An antibody Fv against a putative pterin-4-alpha-carbinolamine dehydratase

A proline in a surface loop marks the site where this antibody Fv meets its target, a putative pterin-4-alpha-carbinolamine dehydratase from Rhodospirillales. A helix precedes the loop, and acidic residues lie on either side. Nothing here is measured: the structures are predicted, and each outcome comes from comparing the computed interfaces.

Target sequence: MAKLDTSTIEAALADLPGWTLAEDGLSIARSYKFRDFNAAFGFMGRVALMAEKMDHHPEWFNVYNKVDVTLTTHSDGGVTQKDIDLARFIEAIKS

Starting design: VH: QVQLVQSGGGLVKPGGSLRLSCAASGFNINKFRTSWIRQAPGKGLEWVSDIQGSEGKTEYADFVKGRLTISRDNVKNSMYLHMNSLRVEDTAVYYCARQNSPFDVWGQGTLVTVSA VL: EIVMTQSPGTLSLSPGETATLSCRASQMINDDYVAWYQQRRGQAPRLLIYGGDIHSTDTPDRFRGSGSGTDFILTISRLEPEDFAVYYCQYYKKSSFTFGQGTKLEIK

Modelled complex:
């Protein structure tokens, strides 16, 4: 899996309206806010199951009802199709 | 800190030319789409043109066609709007803005006045 | 092409009140592509809300985006003096960068 070029990342992010590119261009991120910790942790659980199935895992931070998600592919030093695919899955399950 | 700093505006006669500059700091301008957006006195925001991060493909609003040209200098980390054949109706404050999803970083604005 | 129409054109309120600013799309749209900007007198616009309800950096909690279908709302609770400004909504999906015409929020 190879690091995507800027134009490919831009096109993908156009369909991921809550997601942004890091200043260095090497990761994408979105913040989520839920009603309570139960909802936030449930969301993380659903994401974790898919991340394990994909063998591709997020960097994330949770405090109470907030989850900050960052996606990058460390072995390729940037954003790959795996990051885009996981972001699309996350958007499909948020609720 | 992430910012866009503009320069290059002024007063010009109809038919005249100007070049507007937009310098980025805190990020590489070749990683993001960057736009020019203008605001005529007392009016709303109007998209003018943008330039794609990596390959530098450009797009223009229909009203601009042939008169305004966007360019980018990756070494200077800057974007430009080359304005030619200016008309009175081009009088506006011109903003540059970075697109990161919507427009998350804006320059301070540069006034262009086209008057006889 | 999608047109965003804001109402009212001008809203006159006092500090401490709650402002409700409306933005209507010409057809049904995905609210994840709605953004709101604030423009104070003599300043550049500033992103407040994107992705429908995500706060941009430094956006106070008293600002809230909501709505769906064709009707979108910016709510500003407990108005502060610095909130009296012009507000723009935007639909920002792909090849469409459509700004509303603005709502001026002025002090009564």
């Amino acid at each position: 899996m190879a690091k995507l070029d800027t134009s490919t990342i831009e096109a993908a992010l156009a369909d991921l309206p809550g997601w942004t590119l890091a200043e260095d261009g090497l990761s994408i991120a979105r913040s989520y806010k839920f009603r309570d910790f139960n909802a936030a942790f449930g969301f993380m659980g659903r994401v974790a199951l898919m991340a394990e199935k994909m063998d591709h895992h997020p960097e994330w931070f949770n405090v109470y009802n907030k989850v900050d998600v960052t996606l990058t592919t460390h072995s390729d030093g940037g954003v790959t199709q795996k990051d885009i695919d996981l972001a699309r899955f996350i958007e499909a399950i948020k609720s | 800190q992430v910012q866009l700093v503009q320069s290059g505006g002024g007063l010009v006669k109809p038919g005249g030319s100007l070049r507007l500059s937009c310098a980025a700091s805190g990020f590489n301008i070749n990683k993001f789409r960057t736009s020019w957006i203008r605001q005529a006195p007392g009016k709303g925001l109007e998209w003018v043109s943008d330039i794609q991060g990596s390959e530098g493909k450009t797009e223009y609003a229909d009203f601009v066609k042939g008169r305004l040209t966007i360019s980018r200098d990756n070494v200077k980390n800057s974007m430009y709007l080359h304005m030619n054949s200016l008309r009175v109706e081009d009088t506006a404050v011109y903003y540059c803005a970075r697109q990161n999803s919507p427009f998350d970083v804006w320059g301070q604005g540069t006034l262009v006045t086209v008057s006889a | 092409e999608i047109v965003m129409t804001q109402s009212p054109g001008t809203l006159s309120l006092s500090p401490g009140e709650t402002a409700t600013l409306s933005c209507r799309a010409s057809q049904m749209i995905n609210d994840d592509y709605v953004a709101w900007y604030q423009q104070r007198r003599g300043q550049a616009p500033r992103l407040l809300i994107y992705g429908g309800d995500i706060h941009s950096t430094d956006t106070p909690d008293r600002f809230r985006g909501s709505g769906s279908g064709t009707d979108f709302i910016l709510t500003i609770s407990r108005l502060e003096p610095e909130d009296f400004a012009v507000y723009y909504c935007q639909y920002y999906k792909k090849s469409s960068f459509t700004f509303g015409q603005g709502t001026k929020l002025e002090i009564k």

Binder residues carry H: for the heavy chain or L: for the light, and target residues have no prefix. Numbering is sequential along each chain.

At the start, L:Y33 and L:Y92 rest against the proline, P17, while H:R33 and H:R98 form salt bridges with E10 and E23, respectively. Each mutant is made from, and compared with, the best design so far, called the incumbent.

The first mutant is H:F32S + L:K94M. The phenylalanine lies against L21, and the lysine pairs with D15. It ranks far worse, and the Fv cannot be placed reliably on the target. Losing either a hydrophobic contact or a charge pair could be responsible.

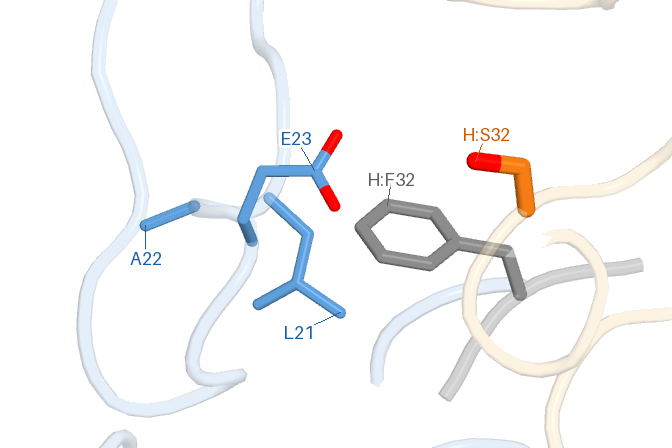
H:F32S beside L21, A22 and E23, with the old side chain gray, the new one orange and target residues blue. Here and below, any dashes link polar atoms that lie close in one sampled model; the text goes by what most predictions agree on, which may be fewer bonds.

L:Y50L + L:I54M replaces a framework tyrosine that covers G18 and T20 and a CDR-L2 isoleucine that touches G18 and R30. The pair ranks worse. Leucine hardly reaches the loop, and methionine moves toward R30 and S31. Elsewhere, E10 gains a hydrogen bond to the H:G53 backbone but loses its packing with H:R33. Leaving G18 uncovered may be the cost.

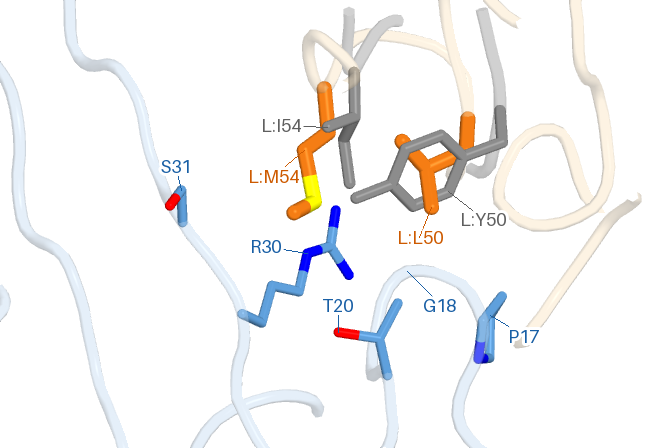
L:Y50L + L:I54M with G18, T20, R30 and S31.

H:S54D puts an acid in CDR-H2, where serine rests on T6. The ranking is essentially unchanged, and the starting design stays. Aspartate adds hydrogen bonds to the side chain and backbone of T6, but these may only repay the cost of drawing a carboxylate out of water.

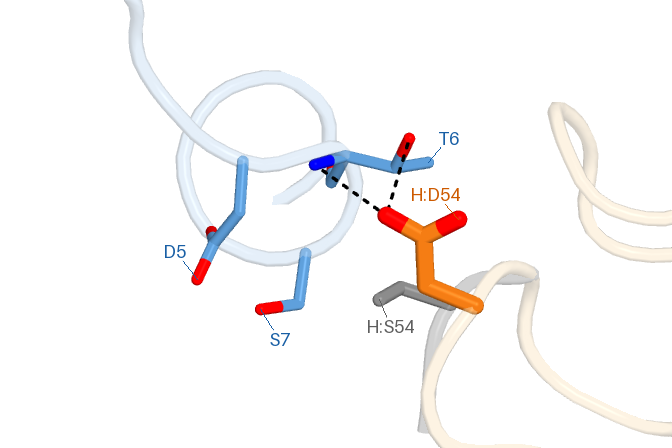
H:S54D near D5, T6 and S7.

H:K31R + H:S54D combines that change with one in CDR-H1, where lysine only grazes T6, L21 and D24. This mutant ranks better and becomes the incumbent. Arginine lies against D24 and hydrogen-bonds to its backbone, aspartate bonds to the T6 backbone despite the nearby charge of D5, and H:Q52 gains a bond to E10. Since H:S54D alone is neutral, the gain probably comes from arginine, whose flat guanidinium group offers more hydrogen-bond donors than lysine's amine.

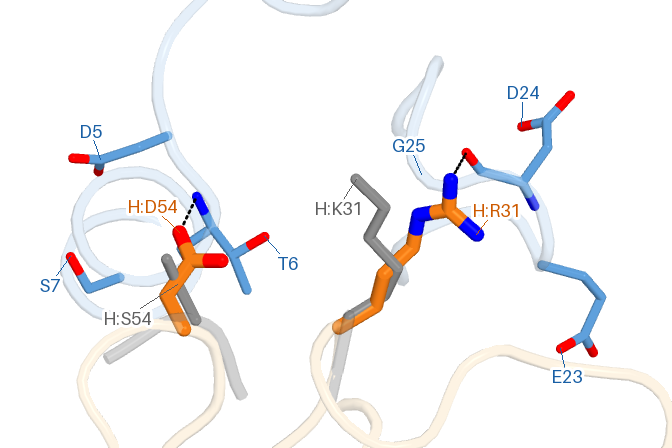
H:K31R + H:S54D with D5, T6, D24 and G25.

In H:N100T + L:Y33F, the outgoing asparagine touches T20 and bonds to the L21 backbone, while the tyrosine sits on P17 and bonds to the A14 backbone. The result ranks far worse. Threonine keeps a main-chain bond to L21 but leaves T20, and H:R31 stops packing against D24. Phenylalanine spreads along L13 to P17 without the bond to A14. Wider nonpolar contact seems a poor exchange for a well-placed hydroxyl, although either change could be at fault.

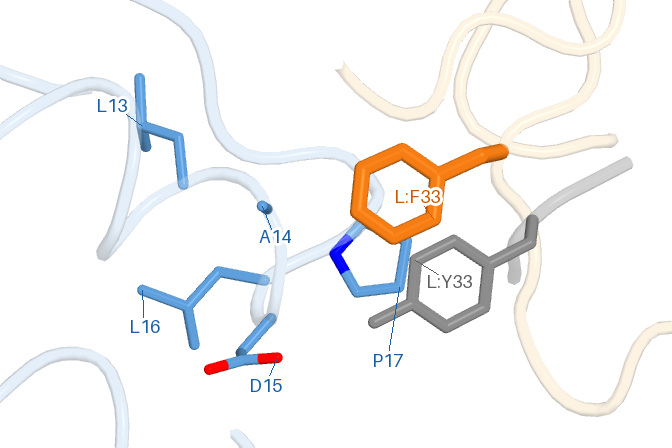
L:Y33F along L13, A14, D15, L16 and P17.

H:S101Y + L:Y33F again removes that hydroxyl, and also replaces the CDR-H3 serine that bonds to the P17 backbone. It too ranks far worse. The new tyrosine reaches the helix, bonding to E10 and touching L13 and A14, while phenylalanine stays on P17. The old residues' bonds to the target backbone are gone, which plausibly outweighs the added packing.

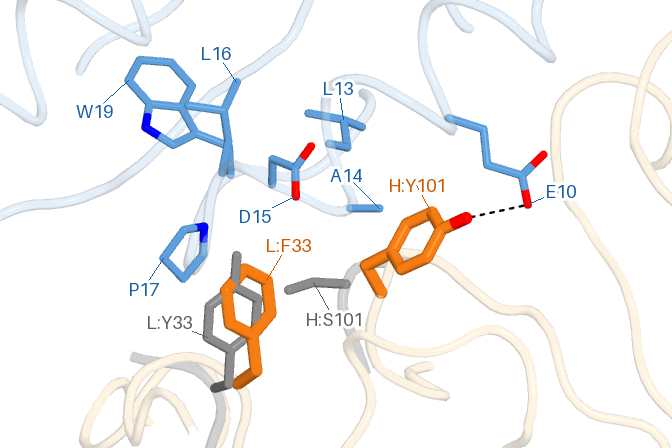
H:S101Y + L:Y33F with E10, L13, A14 and P17.

H:N30M + L:D32I changes an asparagine at the fringe of T6 and an aspartate that touches P17 and pairs with the target's R30 and K94, close to E91. The mutant ranks far worse, with no dependable binding arrangement predicted. Loss of the salt bridges is a reasonable suspect, but the methionine cannot be cleared.

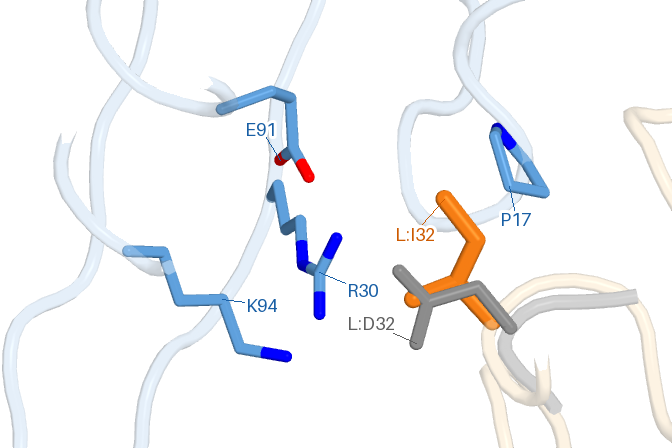
L:D32I laid onto the earlier design's pose, near P17, R30, E91 and K94.

H:G53P replaces a CDR-H2 glycine that scarcely meets T6. On its own, this change ranks far worse. Proline contacts T6 and E10 and makes a backbone bond to S7, but E10 loses its packing with H:R33 and its bond to H:Q52. The rigid ring probably disturbs how its neighbours meet the helix.

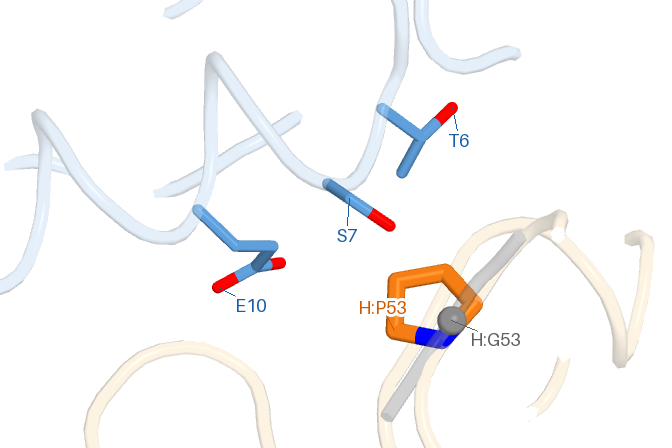
H:G53P beside T6, S7 and E10.

H:R31G + L:Y50A shortens both the arginine on D24 and the tyrosine over G18 and T20. Together they rank far worse. Glycine only brushes T6 and L21, and alanine makes no lasting contact, so the likely cause is lost coverage at separate parts of the loop.

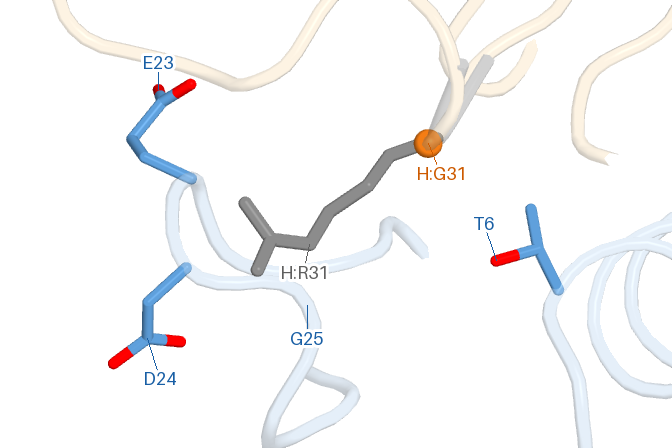
H:R31G with T6, E23, D24 and G25.

L:Y50W + L:G51Q enlarges the same tyrosine and the adjacent glycine, which lies just within reach of R30. Again the ranking is far worse. Tryptophan keeps G18 and T20, and glutamine also meets G18. Hydrogen bonds appear elsewhere, but H:R31 loses its packing on D24 and L:D32 its salt bridge to K94. The added bulk may shift the whole Fv.

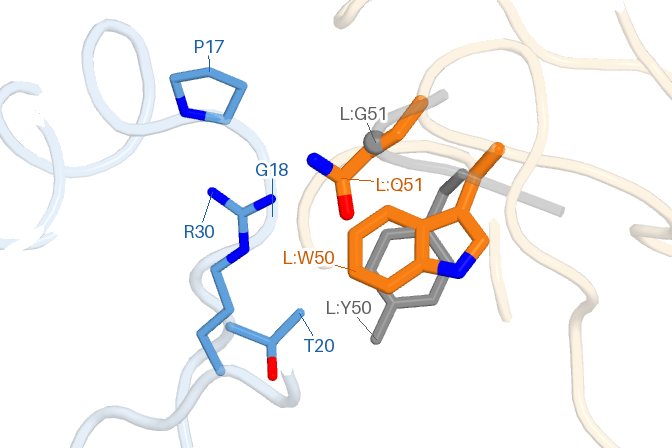
L:Y50W + L:G51Q near P17, G18, T20 and R30.

H:S101N exchanges the serine bonded to the P17 backbone for a somewhat longer amide. It ranks better and is carried forward. Asparagine rests on P17 and hydrogen-bonds to the backbones of L13, L16 and W19. An amide both donates and accepts, and this one appears to have the reach to match the main chain where the helix gives way to the loop.

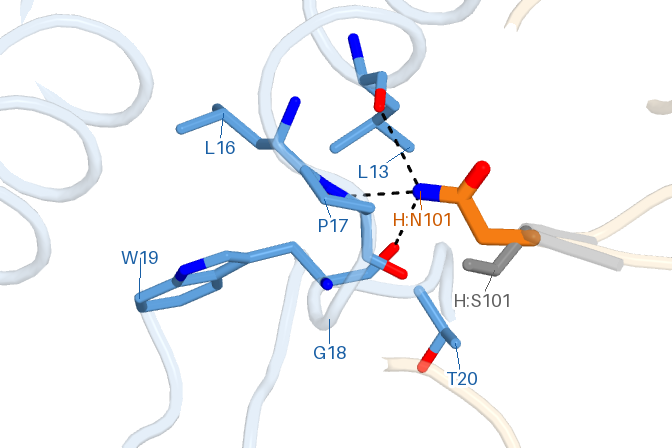
H:S101N with L13, L16, P17 and W19.

H:R31Y + H:N101G alters that asparagine and the arginine, which now bonds to the E23 and D24 backbones and lies on D24 and G25. Against the new incumbent, it ranks far worse. Tyrosine preserves the packing but not the bonds, and glycine has no stable contact. This again suggests that bonds to the target backbone matter, without showing which loss costs more.

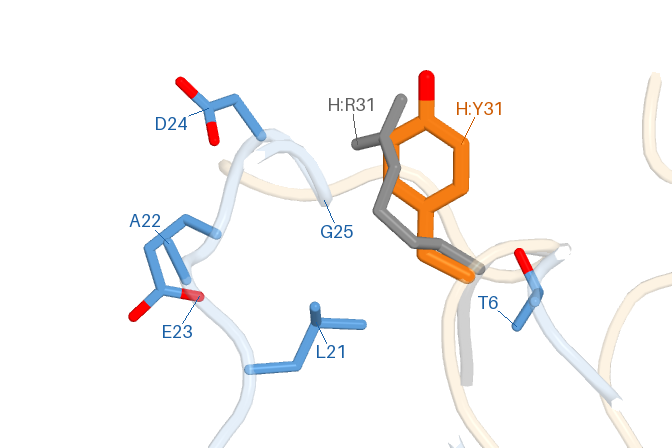
H:R31Y near E23, D24 and G25.

L:Y33R changes only the tyrosine that sits on P17 and bonds to A14. The mutant ranks far worse, even though arginine reproduces both contacts. The explanation may lie elsewhere, since H:N101 no longer packs against P17, nor H:R31 against G25. Perhaps the ring seats the loop in a way that a flexible, charged chain cannot.

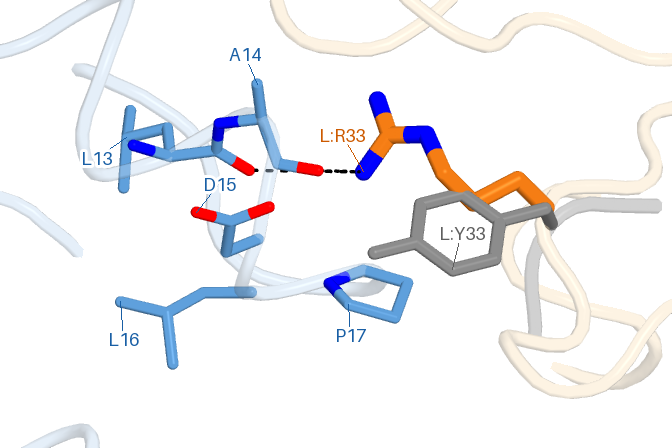
L:Y33R beside A14, D15 and P17.

L:D31E + L:Y50R changes an aspartate with no persistent target contact and the tyrosine over G18 and T20. The pair ranks better and becomes the incumbent. Glutamate remains out of contact, arginine covers the same residues as tyrosine, and L:D32 loses its packing on P17. These contacts do not explain the gain, and neither change can be credited alone.

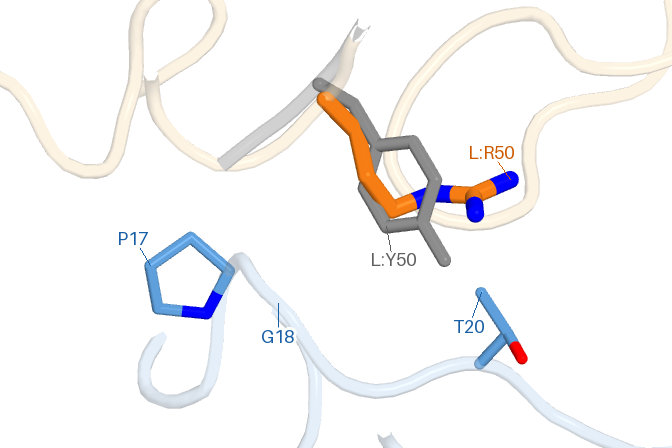
L:Y50R with P17, G18 and T20.

L:R50Y + L:G51E returns tyrosine to the position over G18 and T20 and replaces the glycine, now in glancing contact with P17. This mutant ranks far worse, and its placement on the target is uncertain. Earlier incumbents carry the tyrosine, so suspicion falls on the glutamate, which may crowd the loop.

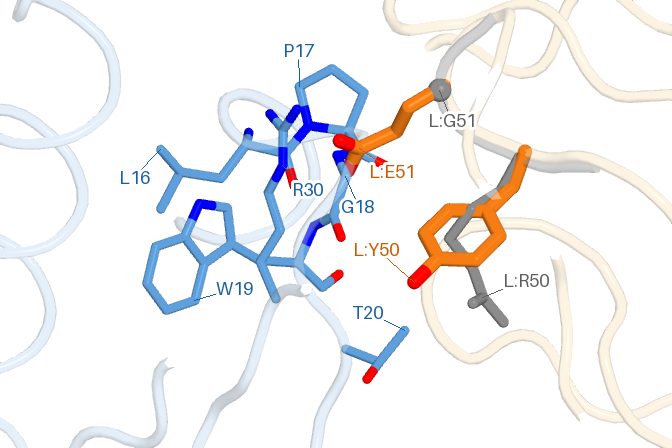
L:R50Y + L:G51E laid onto the earlier design's pose, near P17, G18, T20 and R30.

The best design overall carries H:K31R + H:S54D + H:S101N + L:D31E + L:Y50R. It ranks far better than the start, and its interface is predicted with confidence.

Final design: VH: QVQLVQSGGGLVKPGGSLRLSCAASGFNINRFRTSWIRQAPGKGLEWVSDIQGDEGKTEYADFVKGRLTISRDNVKNSMYLHMNSLRVEDTAVYYCARQNNPFDVWGQGTLVTVSA VL: EIVMTQSPGTLSLSPGETATLSCRASQMINEDYVAWYQQRRGQAPRLLIRGGDIHSTDTPDRFRGSGSGTDFILTISRLEPEDFAVYYCQYYKKSSFTFGQGTKLEIK

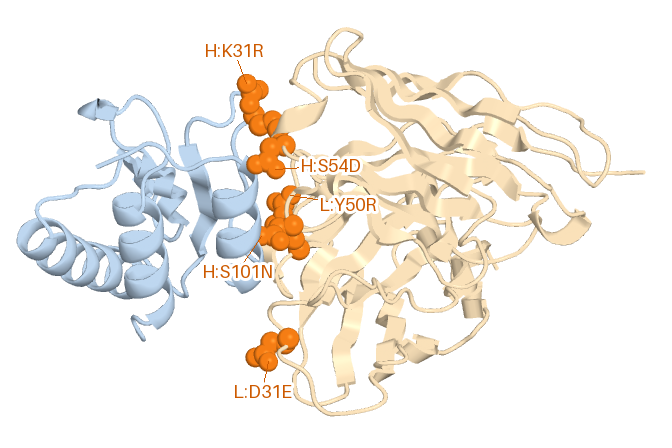
The final complex, with the target pale blue, the binder pale orange and side chains that differ from the start as orange spheres.

The predictions favor a binder that hydrogen-bonds to the target's backbone from L13 to D24. The clearest preference is for asparagine at H:101, followed by arginine at H:31. Tyrosines at L:33 and L:92 combine backbone bonds with packing on P17, while H:N100 and H:F32 meet L21. Arginines at H:33 and H:98 pair with E10 and E23, though they, like L:Y92, are never varied. At L:50, the favored designs have a side chain long enough to cover G18 and T20, with arginine, alongside L:E31, ranking best.

The predictions disfavor proline at H:53 and arginine at L:33. Less directly, paired changes argue against bulk at L:51, against shortening H:31, H:32 or L:50, and against removing the hydroxyl of L:Y33 or the charge of L:D32. At this site, extra packing is not expected to improve binding when it costs hydrogen bonds to the backbone.